# Fitting a minibinder to an Enterococcus phage head-tail adapter protein

This site on the phage head-tail adapter protein from Enterococcus posed a mixed chemical problem. Tyrosine and proline rings offered nonpolar surface, but they lay among aspartates and backbone polar groups, which are costly to shield from water without supplying new partners. A 91-residue helical minibinder was mutated against this surface, each trial starting from the best design so far. Both the structures and the effects of mutations on binding were computed rather than measured.

Target sequence: MNELTWDDEVTLLTDVYTEDKLGQPIKGTPKKEIVCCCKRPIGRSDHWAAGQNGIKLQQILIVHPYEYDGQATLIYEGEKLRVVDTYPINQEELELKCTQKIGDQNG

Starting binder: SREEAERLVREMVEIMKGMSEEERERLRNHMFEVFRKYGISDNKIEFTAKNLMMVVDSDFSEEEKIDFILFFLLAKGLLELMSEAMELFLQ

Predicted structure:
Amino acid sequence: MNELTWDDEVTLLTDVYTEDKLGQPIKGTPKKEIVCCCKRPIGRSDHWAAGQNGIKLQQILIVHPYEYDGQATLIYEGEKLRVVDTYPINQEELELKCTQKIGDQNG
Amino acid sequence: SREEAERLVREMVEIMKGMSEEERERLRNHMFEVFRKYGISDNKIEFTAKNLMMVVDSDFSEEEKIDFILFFLLAKGLLELMSEAMELFLQ
């Protein structure tokens, strides 16, 4: 693979919970963490594999694996996306396969 | 030390290579038990487990797997927690 330029950015969202006065968890403002990324085109095999599970990929992003903590949601170019799969390409490159966020219960 | 960390990771990789699906699920459960005590989020625990298994199952050379996992666990500050989870798994 040609050396990627790490000039692009993606915002990783981590849910943060606090407690109400009854000790029940309530969702606070998500923690945002901006990390470098690279955009990758979605190939025909990627669309095929995702389509087998009823998923339409919107974006493939490459991030550093050591900067990613399993966040299920991210913001890229103003769009909120859901990470449906990850793939470790090498020590420096982790592939995130992303679909448009449809709802919180898509488990 | 760095040498001790590499030795731990090398042992981890050897053990994980031989795991069945049932054993992998058991290790994942130990990871949740250990990591949660130290405030690690469920998403980070699940990603760590998935990423380690995928690297172990990959076509990387043995040394590449060790280097990847060592760097990954050290960068995340999870090496000691992962070692503890492995010890529980091996009981």

The starting binder met the target mainly through helices 3 and 4. On helix 3, K44 lay against target D69, F47 rested on target Y68, D69, G70 and L94, and K50 formed a salt bridge with target D85. Binder M54 and V55 met the target strand around P88, and the binder's loop residue F60 touched target I89. On helix 4, F68, F71 and F72 together covered target P65, Y66, P88, N90 and Q91, while K76 bonded to target Y68 and D69.

## Trial 1: V55W

V55W was predicted to diminish binding. The small, branched valine on helix 3 had rested against target P88, whereas the tryptophan variant could not be placed on the target with confidence. The indole was probably too bulky for the space beside the proline ring. The starting design was kept.

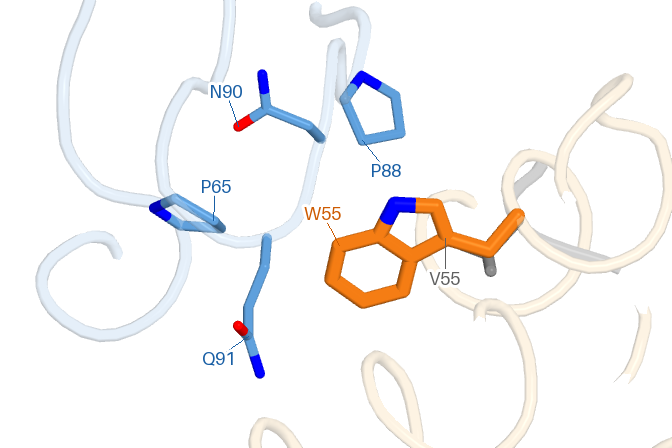
V55W, with the old side chain in gray, the new one in orange and target P65, P88, N90 and Q91 in blue. Only one of the repeated predictions is pictured each time, with dashes for its possible hydrogen bonds; the text goes by what most predictions agree on, which may be fewer bonds.

## Trial 2: F47H/V55I/F68W

With F47H/V55I/F68W, the modelled interface deteriorated sharply. Histidine put a smaller, more polar ring where binder F47 had covered the target's Y68–G70 loop and L94. The other mutations enlarged binder V55 and F68, both neighbors of target P88. No reliable bound arrangement emerged, so lost nonpolar contact could not be distinguished from crowding, and all three mutations were dropped.

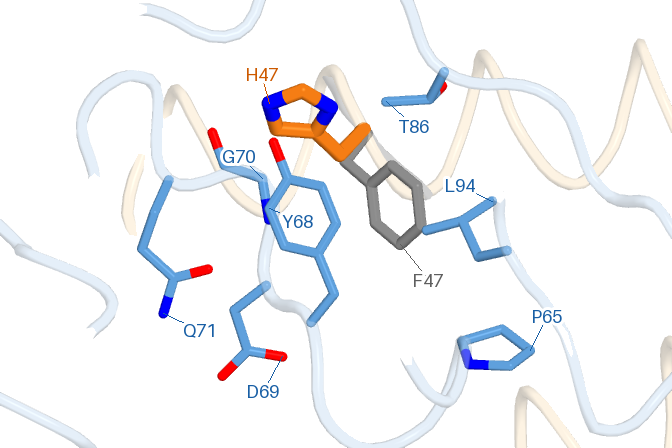
F47H, overlaid on the earlier design's pose, with target Y68, D69, G70 and L94.

## Trial 3: M54Q

M54Q was predicted to boost binding. Methionine on helix 3 had lain against target Y87 and P88. Glutamine gave up the tyrosine contact, stayed against the proline and formed a hydrogen bond to the backbone of target T86. Elsewhere, binder K44 gained a salt bridge with target D69.

Glutamine has about the reach of methionine but ends in an amide, which plausibly suited a strand with an available backbone group. The M54Q variant became the best design so far.

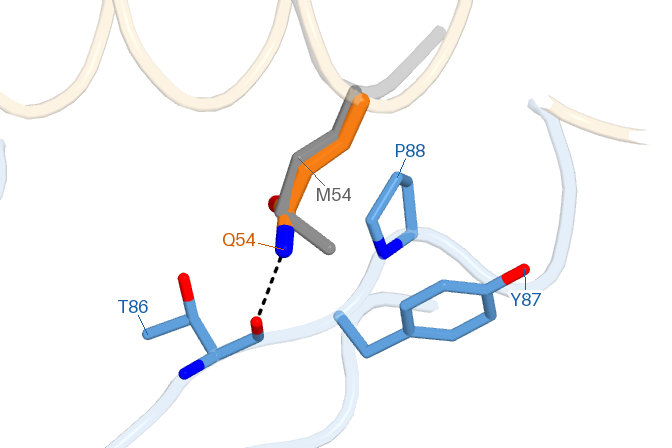
M54Q beside target T86, Y87 and P88.

## Trial 4: F47L

F47L was predicted to impair binding severely. The phenyl ring on helix 3 had spanned target Y68, D69, G70 and L94, and with leucine the binder's position became uncertain. Because leucine is also hydrophobic, this single mutation suggested that the patch needed the breadth or flatness of the ring as well as its nonpolar character. F47 was retained.

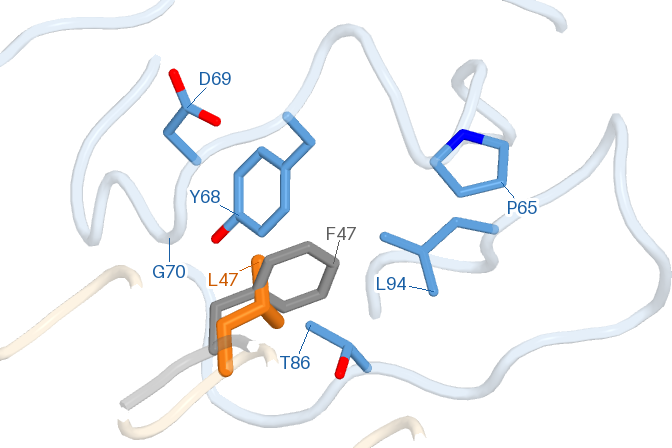
F47L among target P65, Y68, D69, G70, T86 and L94.

## Trial 5: Q54K

The modelled interface deteriorated with Q54K. Like glutamine, lysine touched target P88 and hydrogen-bonded to the backbone of target T86. It also formed a salt bridge with target D85, but binder K50, a helical turn away, lost its own bridge to that residue. The lysines appeared to compete for the carboxylate, so the added charge may have brought repulsion with no net gain in pairing. Glutamine stayed.

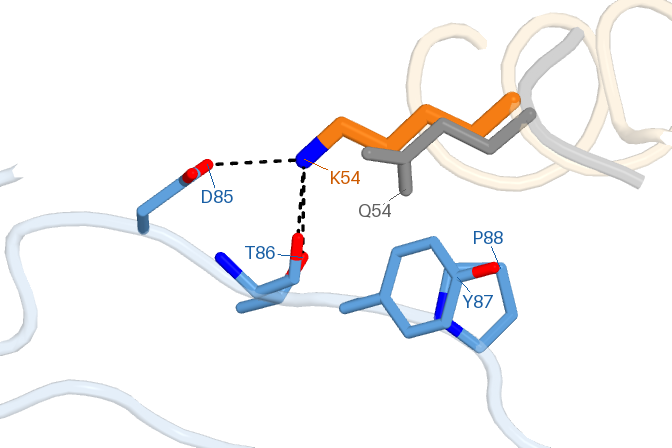
Q54K alongside target D85, T86, Y87 and P88.

## Trial 6: Q54N/F68L/F71N

Q54N/F68L/F71N left predicted binding about the same. Binder N54 preserved the hydrogen bond to the target T86 backbone and touched target Y87 and P88. On helix 4, L68 still met target N90 and Q91 but no longer reached P88, while position 71 exchanged contact with target Y66 for packing and hydrogen bonding with Q91.

Elsewhere, binder N51 settled against target P88 and binder K76 bonded to the target P65 backbone, while binder N43, F72 and A75 lost contact with target G70, P65 and Y66, respectively. Gains and losses may have offset each other. The M54Q variant remained the best design so far.

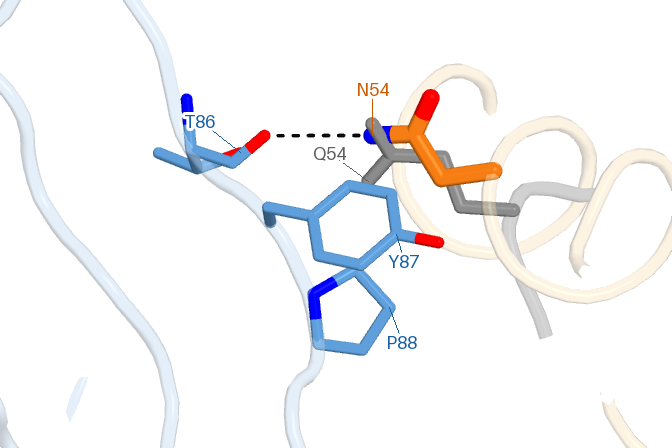
Q54N next to target T86, Y87 and P88.

## Trial 7: F47K/K50R/F68Y

F47K/K50R/F68Y was predicted to diminish binding greatly. A flexible, charged chain replaced the binder ring beside target Y68 and L94, arginine replaced the lysine paired with target D85, and the binder ring against target P88, N90 and Q91 gained a hydroxyl. The resulting complex was too uncertain for new contacts to be read. Losing F47 was a likely cause given trial 4, though the other mutations could have contributed. None was kept.

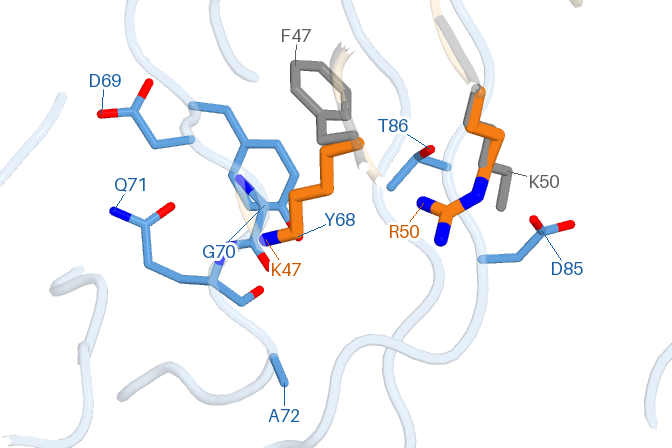
F47K and K50R, superimposed on the earlier design's pose, with target Y68, D69, G70 and D85.

## Trial 8: V55H

V55H made the modelled interface deteriorate markedly. Histidine still touched target P88, as valine had, but binder F68 lost its contact with that proline. The larger, polar ring may have disturbed the way helices 3 and 4 closed around it. Together with V55W, this pointed to limited room at position 55, and valine was retained.

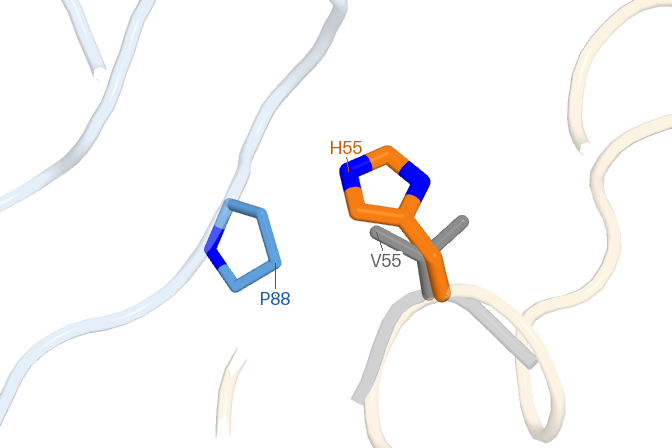
V55H and target P88.

## Trial 9: N51R/F60Y/F71L

N51R/F60Y/F71L was predicted to impair binding heavily. N51 on helix 3 had only grazed target P88 and L94, while binder F60 had touched target I89 and binder F71 had met target Y66. The variant had no dependable placement. A long, charged arginine beside nonpolar residues was one possible cause, but the added hydroxyl at 60 and the lost ring at 71 were not tested separately. The set was discarded.

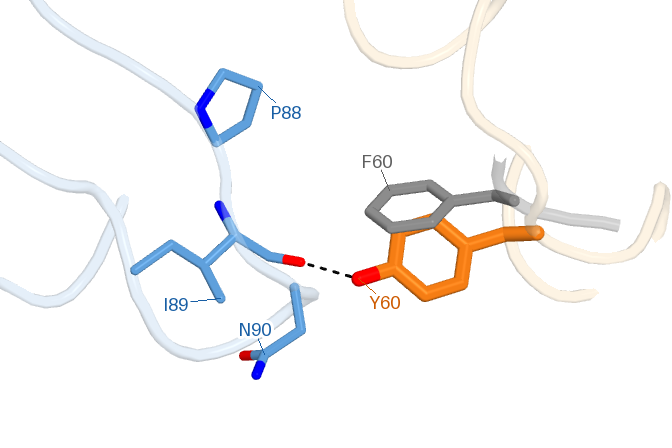
F60Y near target P88, I89 and N90.

## Trial 10: F47R

On its own, F47R was predicted to diminish binding drastically. Phenylalanine's packing against the target's Y68–G70 loop and L94 gave way to a poorly defined complex. Arginine has a planar tip and could in principle pair with target D69, but its charged, strongly hydrated group was apparently no substitute for a broad nonpolar face. The mutation was rejected.

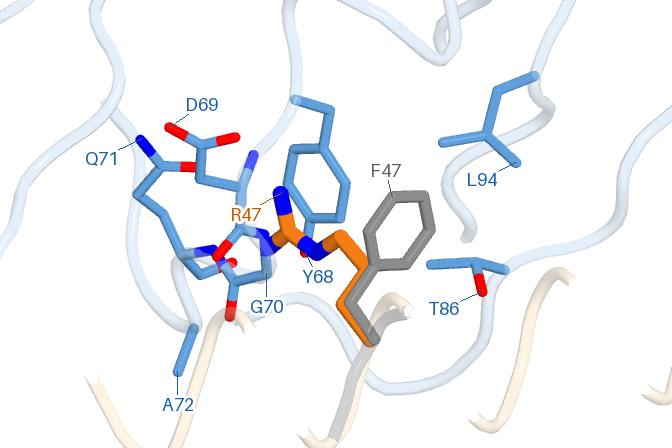
F47R, laid onto the earlier design's pose, with target Y68, D69, G70 and L94.

## Trial 11: F47L/A75P/K76A

The modelled interface deteriorated steeply with F47L/A75P/K76A, and the binder found no convincing position. F47L had already been damaging alone. In addition, proline risked distorting helix 4 where A75 had touched target Y66, and K76A removed a side chain that had engaged target Y66, the Y68 backbone and the D69 carboxylate. Whether the helix 4 mutations added to the damage could not be determined, and the best design so far was unchanged.

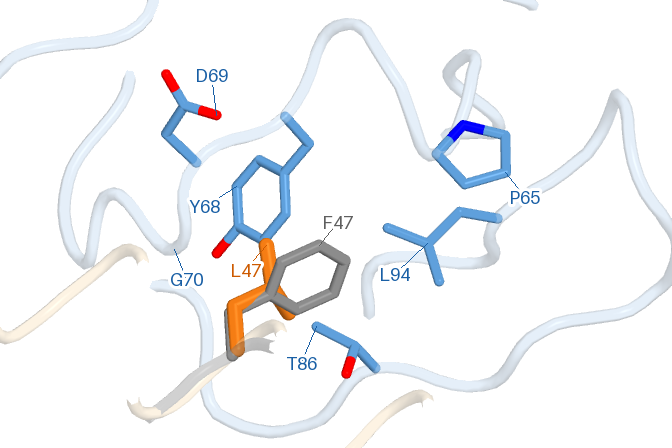
F47L from this variant, overlaid on the earlier design's pose, with target P65, Y68, D69, G70 and L94.

## Trial 12: K44R

K44R was predicted to impair binding. At this helix 3 position, arginine reproduced lysine's interactions with target D69, including the packing, the salt bridge and the hydrogen bond between backbones. The contacts therefore did not explain the decline. The arginine was not carried forward.

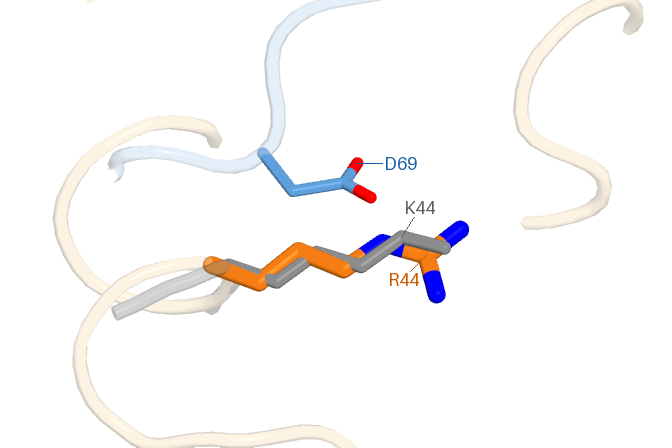
K44R beside target D69.

## Trial 13: K50N

Predicted binding diminished with K50N. The lysine had reached from helix 3 to pair with target D85, whereas asparagine made no lasting contact with the target. The shorter, neutral side chain most likely lacked both the reach and the charge for that role, and K50 stayed.

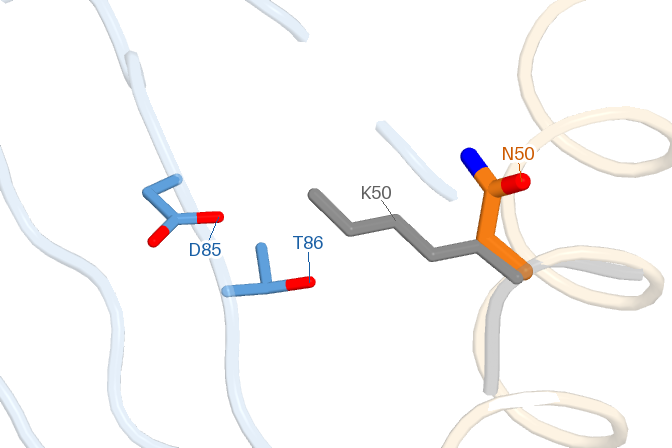
K50N with target D85 and T86.

## Trial 14: K76R

K76R was predicted to impair binding severely. Arginine on helix 4 kept the contact with target Y66 and the salt bridge with target D69, but the hydrogen bond moved from the backbone of target Y68 to that of Y66. Binder N43 also lost contact with target G70. The bulkier guanidinium may have shifted the binder against this loop, although such modest changes only partly explained so large a decline. Lysine was kept.

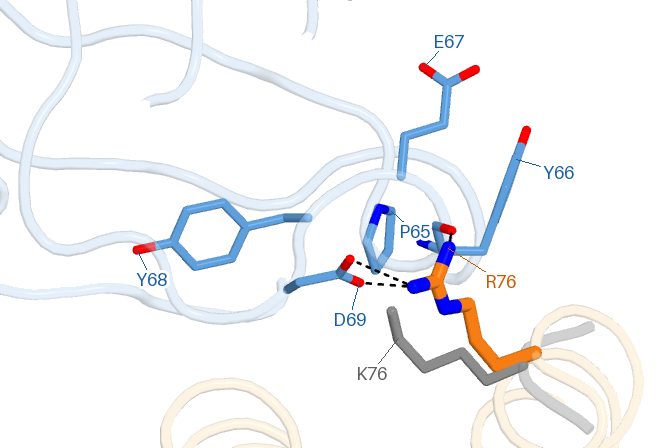
K76R along target P65, Y66, E67, Y68 and D69.

## Trial 15: A75K

The modelled interface improved with A75K. Both alanine and lysine rested against target Y66 from helix 4, and binder K44 lost its salt bridge with target D69. Lysine's longer chain may have covered the tyrosine better, or its charge may have suited the acidic surroundings, but no new contact established a cause. A75K joined M54Q in the best design so far.

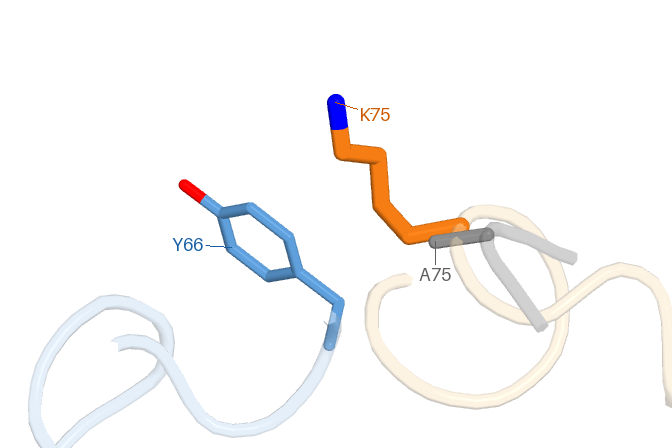
A75K next to target Y66.

## Trial 16: H30A/K44A/N51L

H30A/K44A/N51L was predicted to improve binding. Where binder N51 had only brushed target P88 and L94, leucine packed against P88, and binder F72 gained contact with target Y66. Binder A44 kept the packing and backbone hydrogen bond with target D69, which evidently needed no long side chain. Position 30, on helix 2, had no persistent target contact before or after.

Better nonpolar coverage of the proline was a plausible explanation, but no variant isolated any of these mutations. All three were carried forward.

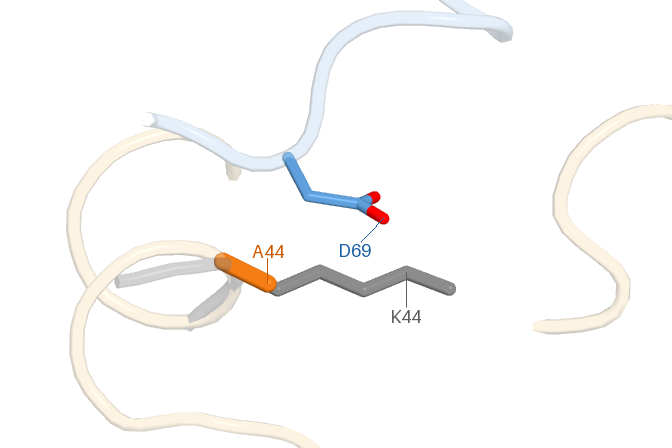
K44A with target D69.

## The combined design: H30A/K44A/N51L/M54Q/A75K

The design from trial 16 was the best overall. It was predicted to bind far better than the starting design, and its interface was modelled with confidence.

Final binder: SREEAERLVREMVEIMKGMSEEERERLRNAMFEVFRKYGISDNAIEFTAKLLMQVVDSDFSEEEKIDFILFFLLKKGLLELMSEAMELFLQ

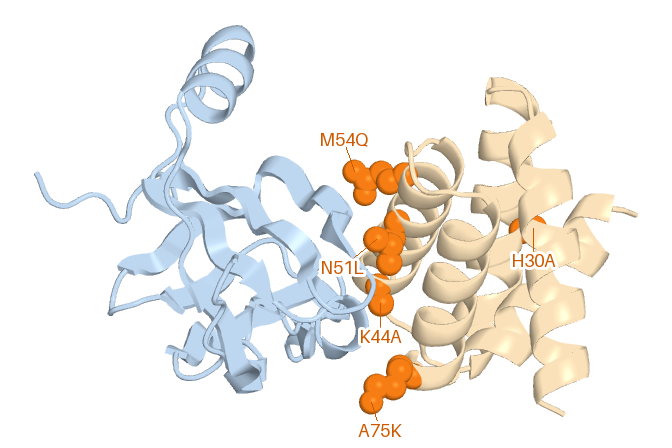
The final complex, with the target in pale blue, the binder in pale orange and the H30A/K44A/N51L/M54Q/A75K side chains as orange spheres.

## What this target wanted from a binder

The predictions favored phenylalanine at binder position 47, against target Y68, G70 and L94. Around target P88 they favored a compact valine at 55 and a neutral amide at 54 that could bond to the target T86 backbone, with leucine at 51 supported only in combination. Binder F68, F71 and F72 covered the target's P65–Y66 and P88–E92 regions, although smaller residues at 68 and 71 were tolerated together with Q54N.

Lysine was preferred at binder position 50 for target D85, at 76 for target D69 and the Y68 backbone, and at 75 beside target Y66. Alanine sufficed at 44 in the final combination, where the hydrogen bond came from the backbone.

The predictions argued against aliphatic or charged replacements for binder F47, rings at 55, a short neutral residue at 50 and a competing positive charge at 54. They also disfavored arginine in place of lysine at 44 or 76, even though it preserved the charge and the salt bridge.